Designing a nanobody against a stage 0 sporulation protein A homolog

The site on this target, a stage 0 sporulation protein A homolog from Eubacteriales, poses a mixed chemical problem. Nonpolar helix side chains lie beside a strand bearing tyrosines, with charged residues and polar loops around them. A binder must cover the greasy surface while finding partners for any polar groups it takes out of water. Nothing here rests on a binding measurement: every structure and outcome is a prediction.

Target sequence: MNILTWDGLADIDSFHGERVMIIDDNEINLEVMQTIFNDFGLHTDAFVSGQKALESYQNSEPFSYQFILIDLNLYGMDGYDIAKFIRSADRQDSKEIPIYAVTANLLPSAKMKATECEMNGYVDKPVNYAALLEMIHSVLGV

Starting nanobody sequence: QVQLVESGGGLVQPGRSLRLSCAASGYTFSGNAIAWYRQAPGKQRELVASIAYRGRTKYADSVKGRFTISRDNGKNTVYLQMNSLKPEDTAVYYCNVLLTDYWGQGTQVTVSS

In silico complex, binder last:
Amino acid sequence: MNILTWDGLADIDSFHGERVMIIDDNEINLEVMQTIFNDFGLHTDAFVSGQKALESYQNSEPFSYQFILIDLNLYGMDGYDIAKFIRSADRQDSKEIPIYAVTANLLPSAKMKATECEMNGYVDKPVNYAALLEMIHSVLGV
Amino acid sequence: QVQLVESGGGLVQPGRSLRLSCAASGYTFSGNAIAWYRQAPGKQRELVASIAYRGRTKYADSVKGRFTISRDNGKNTVYLQMNSLKPEDTAVYYCNVLLTDYWGQGTQVTVSS
């Protein structure tokens, strides 16, 4: 059973170019998410590497990224470490930017660790894109 | 341990007002997106109002102009001011941190003449 078709997304309002970051070492997952997000009017920067994502964040203007999605199962630097690095950055948006964990197995211990690393919440895999896009509208207030 | 506690529900006559509160412990509301949902008997839970991480608010059409969501950073609390209450507003009201499974226990609002 496939999760959703493009037809299931027909009633979701479009965004207006809000810039977002997604991080996942699975290139197929990134391409799917980026395509869907961009089709709905988000400006999505996608990274297979936590190091490249952090470089892009550090080089960005404060508040240009509106939220960040981080897969917890990253090779090398784990998603919790990425969140901690962003939260420790010496810039105006480091404590405010919403950071959400993406995970296939949301055990209570993973929820606790996400909170301890100052992540704002979590998205279960497989991603329900209609639900996620509606929730992003509410998170951003648009 | 994250805990959300709603309060302020009750039985009121149509046209009156109530103010609901949702207080958090173990989680900071400031800088996070919070929503009020409601569930009437035999109906699905529905979004009533939300406050975005930067403070912008959204409302269901059925409550727009009557309900106001707000937050108090100093008290780690989110409010729902409910004015001009109608019998169709009768429900259990829940607060939720968006994109989490953090929910309160709910508070009953009953609007009856």

Residues are numbered sequentially along each chain, not by an antibody scheme. At the outset, the nanobody's CDR1 loop meets target Asn120 and Val139, CDR2 lies around target Val139 to Val142, and CDR3 spans the Met135 helix and the Tyr122 strand. All replacements are in the binder. Each mutant is built on and compared with the reference, the best design so far.

1. What follows from Tyr27→Gln in CDR1 together with Leu99→Thr in CDR3? The mutant ranks lower than the reference. Binder Tyr27 hydrogen-bonds to the backbone of target Asn120, a residue the shorter glutamine only grazes. Binder Leu99 packs against target Tyr100 and Met135 and pairs its backbone with target Tyr122. Threonine keeps the Met135 contact, but trades the Tyr100 packing for a hydrogen bond and loses the backbone pairing. Neighboring Leu98 also slips off target Met135 and Ser138. New hydrogen bonds elsewhere apparently fail to compensate, though the cost cannot be divided between the replacements.

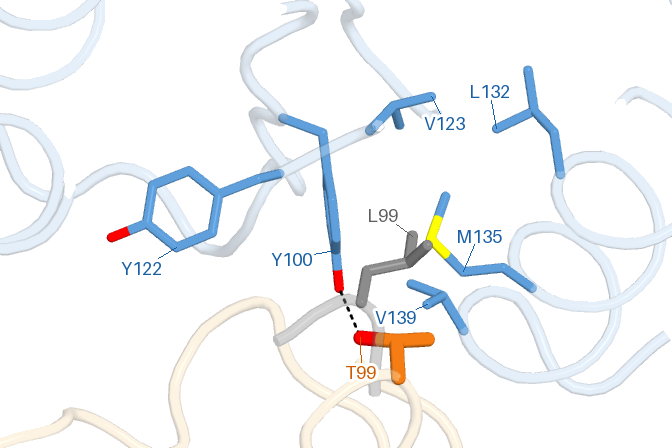
Leu99→Thr near target Tyr100, Tyr122 and Met135, with the old side chain gray, the new one orange and target residues blue, as in all the close-ups. These views use one predicted model apiece and draw its polar contacts as dashes; the description keeps to bonds found in a majority of the models.

2. How does Thr100→Gly in CDR3 fare? It is expected to reduce affinity greatly. Binder Thr100 rests against target Tyr122, whereas the mutant cannot be placed on the target with confidence. Glycine removes the side chain and frees the backbone, so it may both give up packing and loosen the loop.

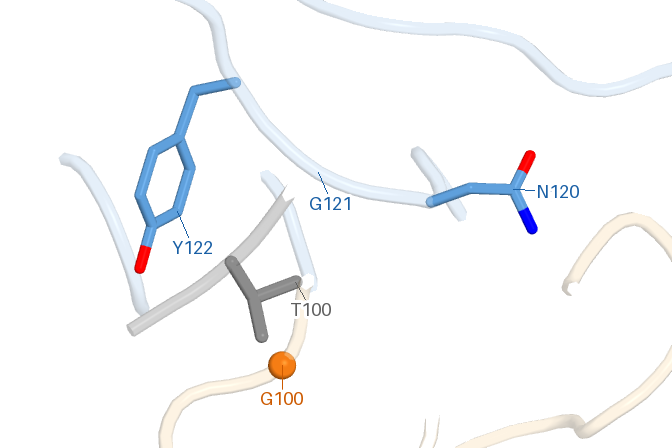
Thr100→Gly beside target Asn120, Gly121 and Tyr122.

3. What is the effect of Leu99→Met on its own? This mutant is far inferior by the score. No reliable binding arrangement emerges to succeed the leucine's contacts with target Tyr100, Met135 and Tyr122. Both side chains are nonpolar and similar in volume, which suggests that leucine's compact, branched shape matters as well as its greasiness.

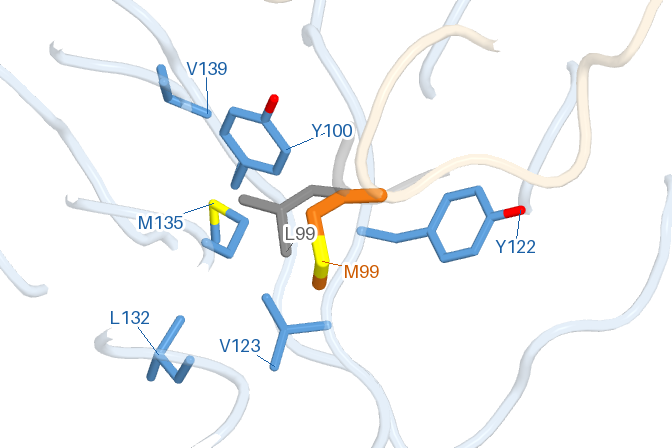
Leu99→Met among target Tyr100, Tyr122, Met135 and Val139.

4. How does the design respond to Asn32→Gly in CDR1 with Leu98→Asn in CDR3? The pair is expected to reduce affinity. Glycine loses the asparagine's hydrogen bond and packing with target Asn120, although binder Tyr27 and Ser30 gain contacts there. Binder Leu98 covers target Met135, Ser138 and Val139, while Asn98 offers only a hydrogen bond to Ser138. The rest of CDR3 also loses some of its hold on target Tyr122 and Lys111. An amide is plausibly a poor cover for this largely nonpolar helix face, but neither replacement is tested alone.

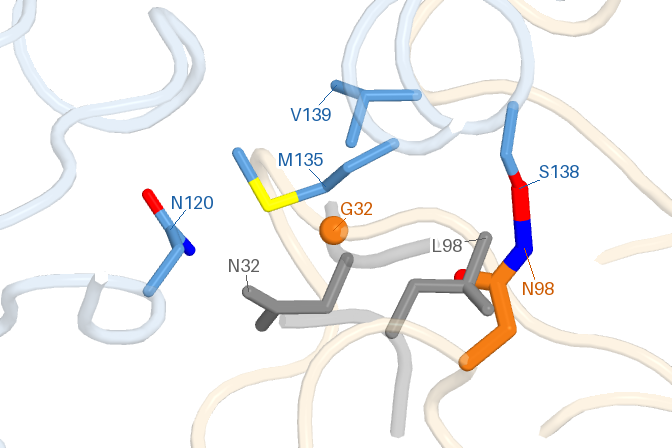
Leu98→Asn and Asn32→Gly, with target Asn120, Met135, Ser138 and Val139.

5. Where does Lys58→Ser in CDR2 leave the design? It ranks far lower. Binder Lys58 touches target Gly141 and hydrogen-bonds to the backbone of Val142, at the end of the chain. The serine mutant has no dependable predicted pose. These peripheral contacts do not readily account for so large an effect, and the cause remains unclear.

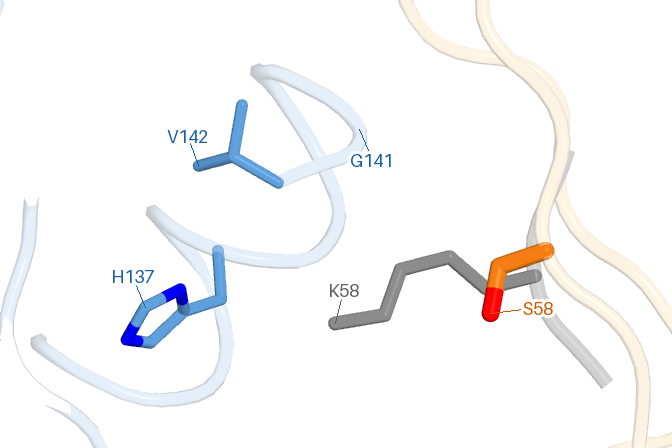
Lys58→Ser near target His137, Gly141 and Val142.

6. What comes of combining Arg54→Lys in CDR2 with Asp101→Gly in CDR3? By the score, the result is far inferior. Binder Arg54 only brushes target Phe63 and Gln66. Binder Asp101 forms a salt bridge with target Lys111 and hydrogen-bonds to target Tyr122 through both side chain and backbone. The mutant's placement is uncertain. Removing the carboxylate seems the likelier cause, since lysine preserves the charge at 54, but the pairing prevents a firm assignment.

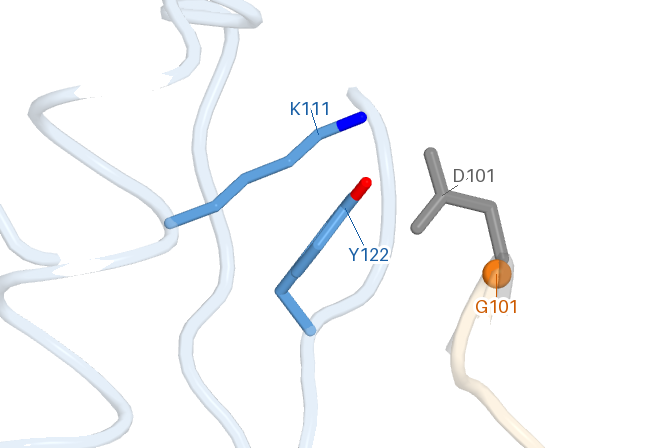
Asp101→Gly beside target Lys111 and Tyr122.

7. What happens with Gly26→Glu in CDR1 and Leu99→Phe in CDR3? A large reduction in affinity is expected. Binder Gly26 scarcely reaches target Thr115, while Leu99 sits against target Tyr100 and Met135. The mutant yields no trustworthy complex. A rigid ring may fit poorly in the leucine's place, in keeping with the shape preference suggested by methionine, although the glutamate could also disturb CDR1.

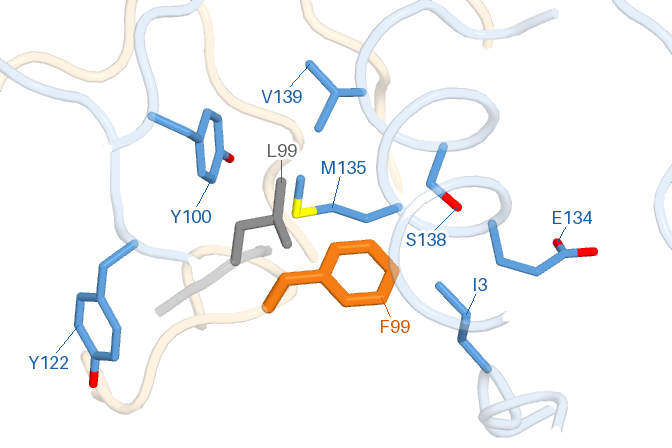
Leu99→Phe among target Tyr100, Tyr122, Met135 and Val139.

8. How does Asn32→Ser in CDR1 compare? The mutant ranks higher and becomes the reference. Serine gives up the asparagine's packing on target Asn120 but keeps a hydrogen bond to it. Binder Tyr27 now packs against Asn120, and the backbone of binder Ser30 bonds to it. Those gains also appear in the Gly32 mutant, so a smaller residue probably lets the loop settle around Asn120, with serine supplying a hydroxyl that glycine lacks.

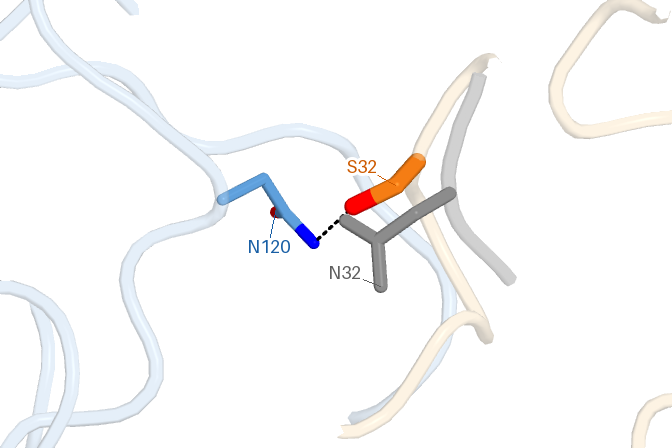
Asn32→Ser next to target Asn120.

9. What does Asp101→Trp in CDR3 do? It is expected to reduce affinity sharply. Tryptophan packs against target Pro108 and Tyr122, and binder Val2 and Tyr27 pick up contacts with target Met112 and Thr115. However, the salt bridge to target Lys111 and this position's hydrogen bonds to Tyr122 disappear. Extra nonpolar contact seems a poor substitute for a carboxylate that serves both a charged amine and a phenol.

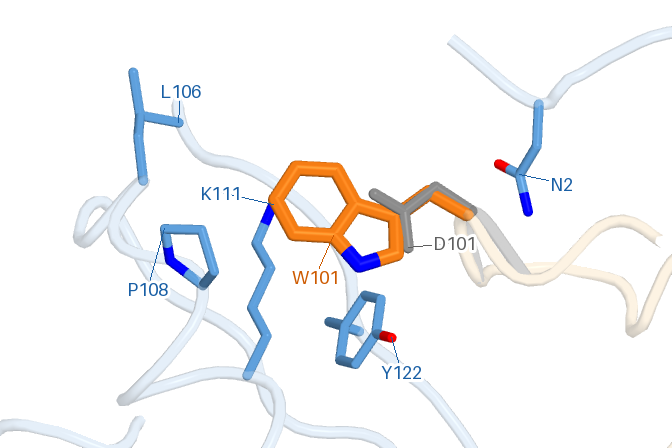
Asp101→Trp with target Pro108, Lys111 and Tyr122.

10. What results from Ser50→Thr in CDR2? This mutant is superior by the score and takes over as the reference, retaining Ser32. The serine makes only glancing contact with target Ser138, and the threonine has no persistent target contact. Elsewhere, binder Ser30 gains a hydrogen bond to the backbone of target Lys95. Threonine suits strand conformations and may steady the base of CDR2, but its own contacts do not explain the gain.

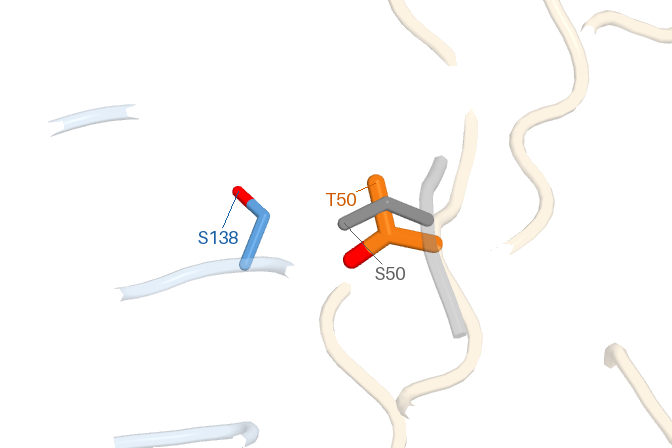
Ser50→Thr near target Ser138.

11. How do Thr100→Tyr and Tyr102→Phe, both in CDR3, perform together? They rank far below the reference. The binder's new Tyr100 hydrogen-bonds to target Thr115 and packs on Gly121 and Tyr122. Binder Phe102 keeps neither the old tyrosine's bond to Thr115 nor its packing on Tyr122. Three further interactions vanish: binder Leu98 with target Met135, the Leu99 backbone with target Tyr122, and the Asp101 salt bridge with target Lys111. The loop appears to shift, though this mutant alone cannot show which replacement moves it.

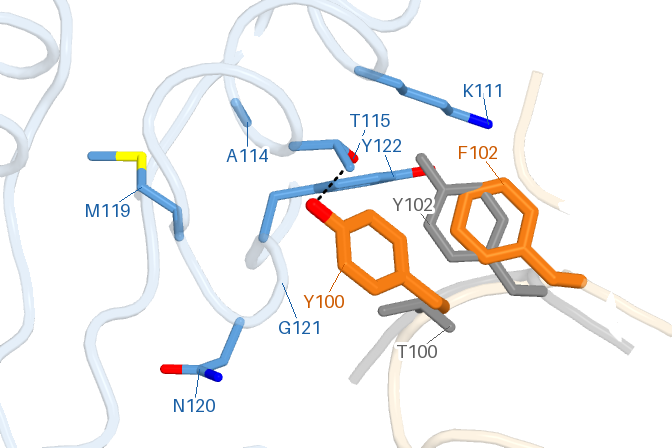
Thr100→Tyr and Tyr102→Phe with target Lys111, Thr115, Gly121 and Tyr122.

12. What is the consequence of Tyr27→Phe in CDR1? The replacement is expected to reduce affinity. Binder Tyr27 packs on target Asn120 and bonds to its backbone, whereas phenylalanine does neither and merely skims target Thr115. Binder Thr28 gains a backbone bond to Asn120 and Thr50 touches target Ser138, but Tyr53 loses a bond to target Gln66. Taken with the glutamine mutant, this suggests that the position needs a hydroxyl held at the reach of a ring.

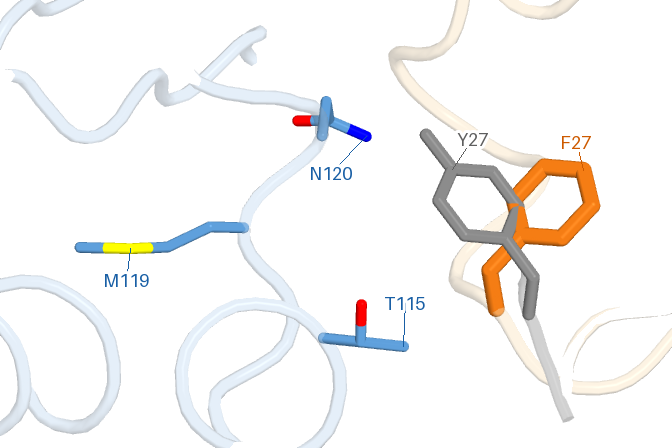
Tyr27→Phe near target Thr115, Met119 and Asn120.

13. What about Ala33→Val in CDR1 with Arg54→Gln in CDR2? The mutant is far inferior by the score. In the reference, binder Ala33 packs on target Val139 and Arg54 on target Phe63, but the mutant finds no convincing pose. Valine may crowd a spot sized for a methyl group, or the shorter, neutral glutamine may be at fault. The two effects cannot be separated.

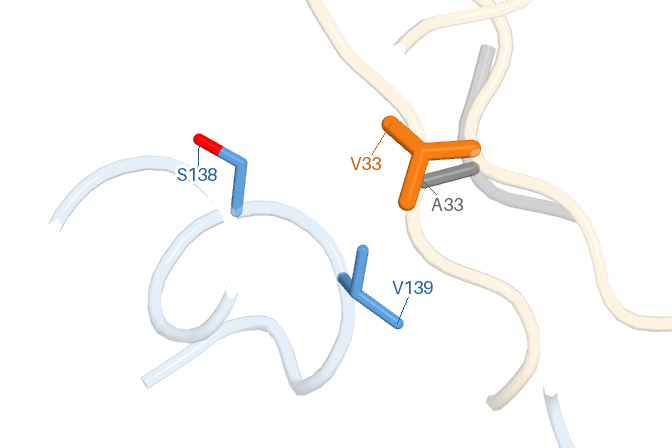
Ala33→Val beside target Ser138 and Val139.

14. How does Thr100→Tyr fare by itself? It ranks far lower. As in mutant 11, the ring extends the threonine's contact with target Tyr122 to Gly121 and bonds to Thr115. Again binder Leu98 leaves target Met135 and Leu99 loses its backbone pairing with Tyr122, and here the Asp101 backbone bond to Tyr122 goes too. This replacement is therefore enough for a large drop, probably because its bulk pries CDR3 away from the strand.

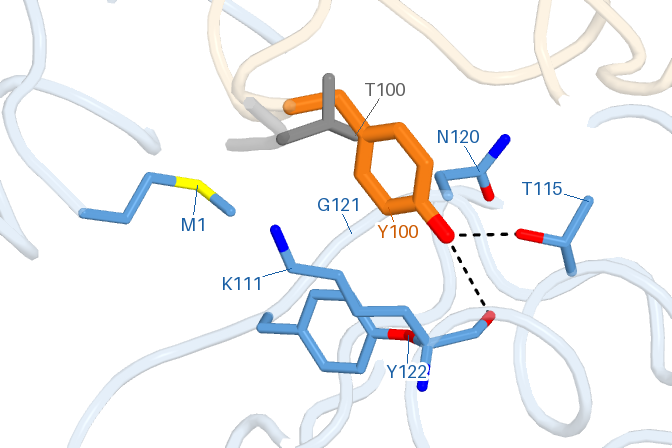
Thr100→Tyr with target Thr115, Gly121 and Tyr122.

15. What does Gly31→Glu in CDR1 bring? Affinity is expected to fall steeply. Binder Gly31 lies just within reach of target Glu96, Pro98, Tyr100 and Asn120, and the mutant has no confidently modelled position. A glutamate may be cramped here or repelled by target Glu96 and Glu118. The loop may also depend on glycine's backbone freedom.

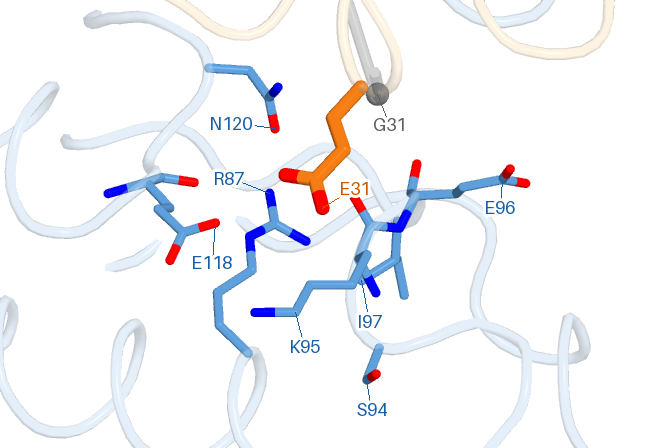
Gly31→Glu, overlaid on the earlier design's pose, near target Lys95, Glu96, Glu118 and Asn120.

16. What follows from Lys58→Asp in CDR2 with Tyr102→Phe in CDR3? The pair is expected to enhance affinity, and the mutant becomes the reference. Binder Asp58 gives up the lysine's bond to the backbone of target Val142 and makes no lasting contact. Binder Phe102 loses the bond to target Thr115 but still packs on Tyr122. Both hydrogen bonds are thus dispensable in this design, which cautions against blaming mutant 5 on the lost lysine bond. The contacts do not explain the improvement, and neither replacement can be credited alone.

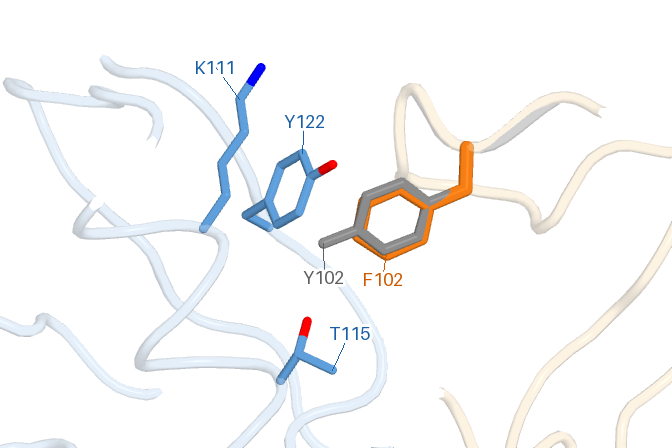
Tyr102→Phe near target Lys111, Thr115 and Tyr122.

The best design overall is mutant 16, which carries Asn32→Ser, Ser50→Thr, Lys58→Asp and Tyr102→Phe. It ranks far higher than the start, and its interface is predicted with confidence.

Final nanobody sequence: QVQLVESGGGLVQPGRSLRLSCAASGYTFSGSAIAWYRQAPGKQRELVATIAYRGRTDYADSVKGRFTISRDNGKNTVYLQMNSLKPEDTAVYYCNVLLTDFWGQGTQVTVSS

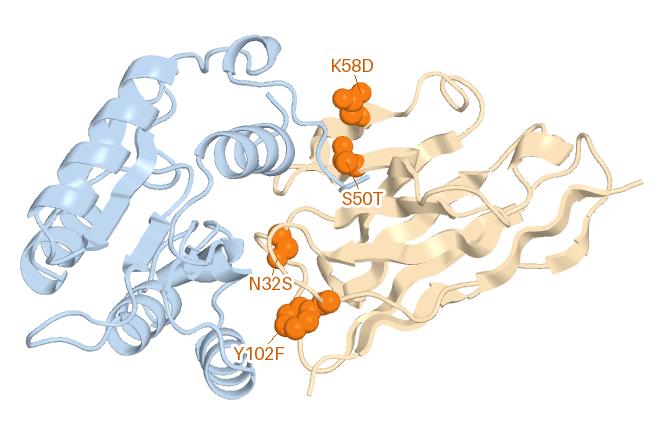
The final complex, with the target pale blue, the binder pale orange and side chains that differ from the start shown as orange spheres.

The predictions favor a CDR3 that lies snugly across the target's helix and strand. That means leucines at binder 98 and 99 covering target Met135, with the Leu99 backbone paired to target Tyr122. It also means a modest side chain such as threonine at binder 100, and aspartate at 101 to engage target Lys111 and Tyr122. Binder 102 can rest on Tyr122 without a hydroxyl.

In CDR1, the predictions favor tyrosine at 27 and a small hydrogen-bonding serine at 32, which join Ser30 around target Asn120, along with glycine at 31 and, less certainly, alanine at 33. Binder Tyr53 contacts target Gln66, Glu96, Pro98, Val139 and Leu140, though no mutant tests it. Thr50 is favored, as is Asp58 when paired with Phe102, for reasons the contacts leave open.

The changes predicted to be costly are reshaping binder Leu99, putting glycine or a bulky ring at 100, removing the carboxylate at 101 or the hydroxyl at 27, and placing glutamate at 31 or serine at 58. New contacts appear to be a poor bargain when they cost CDR3 its backbone bonds to target Tyr122.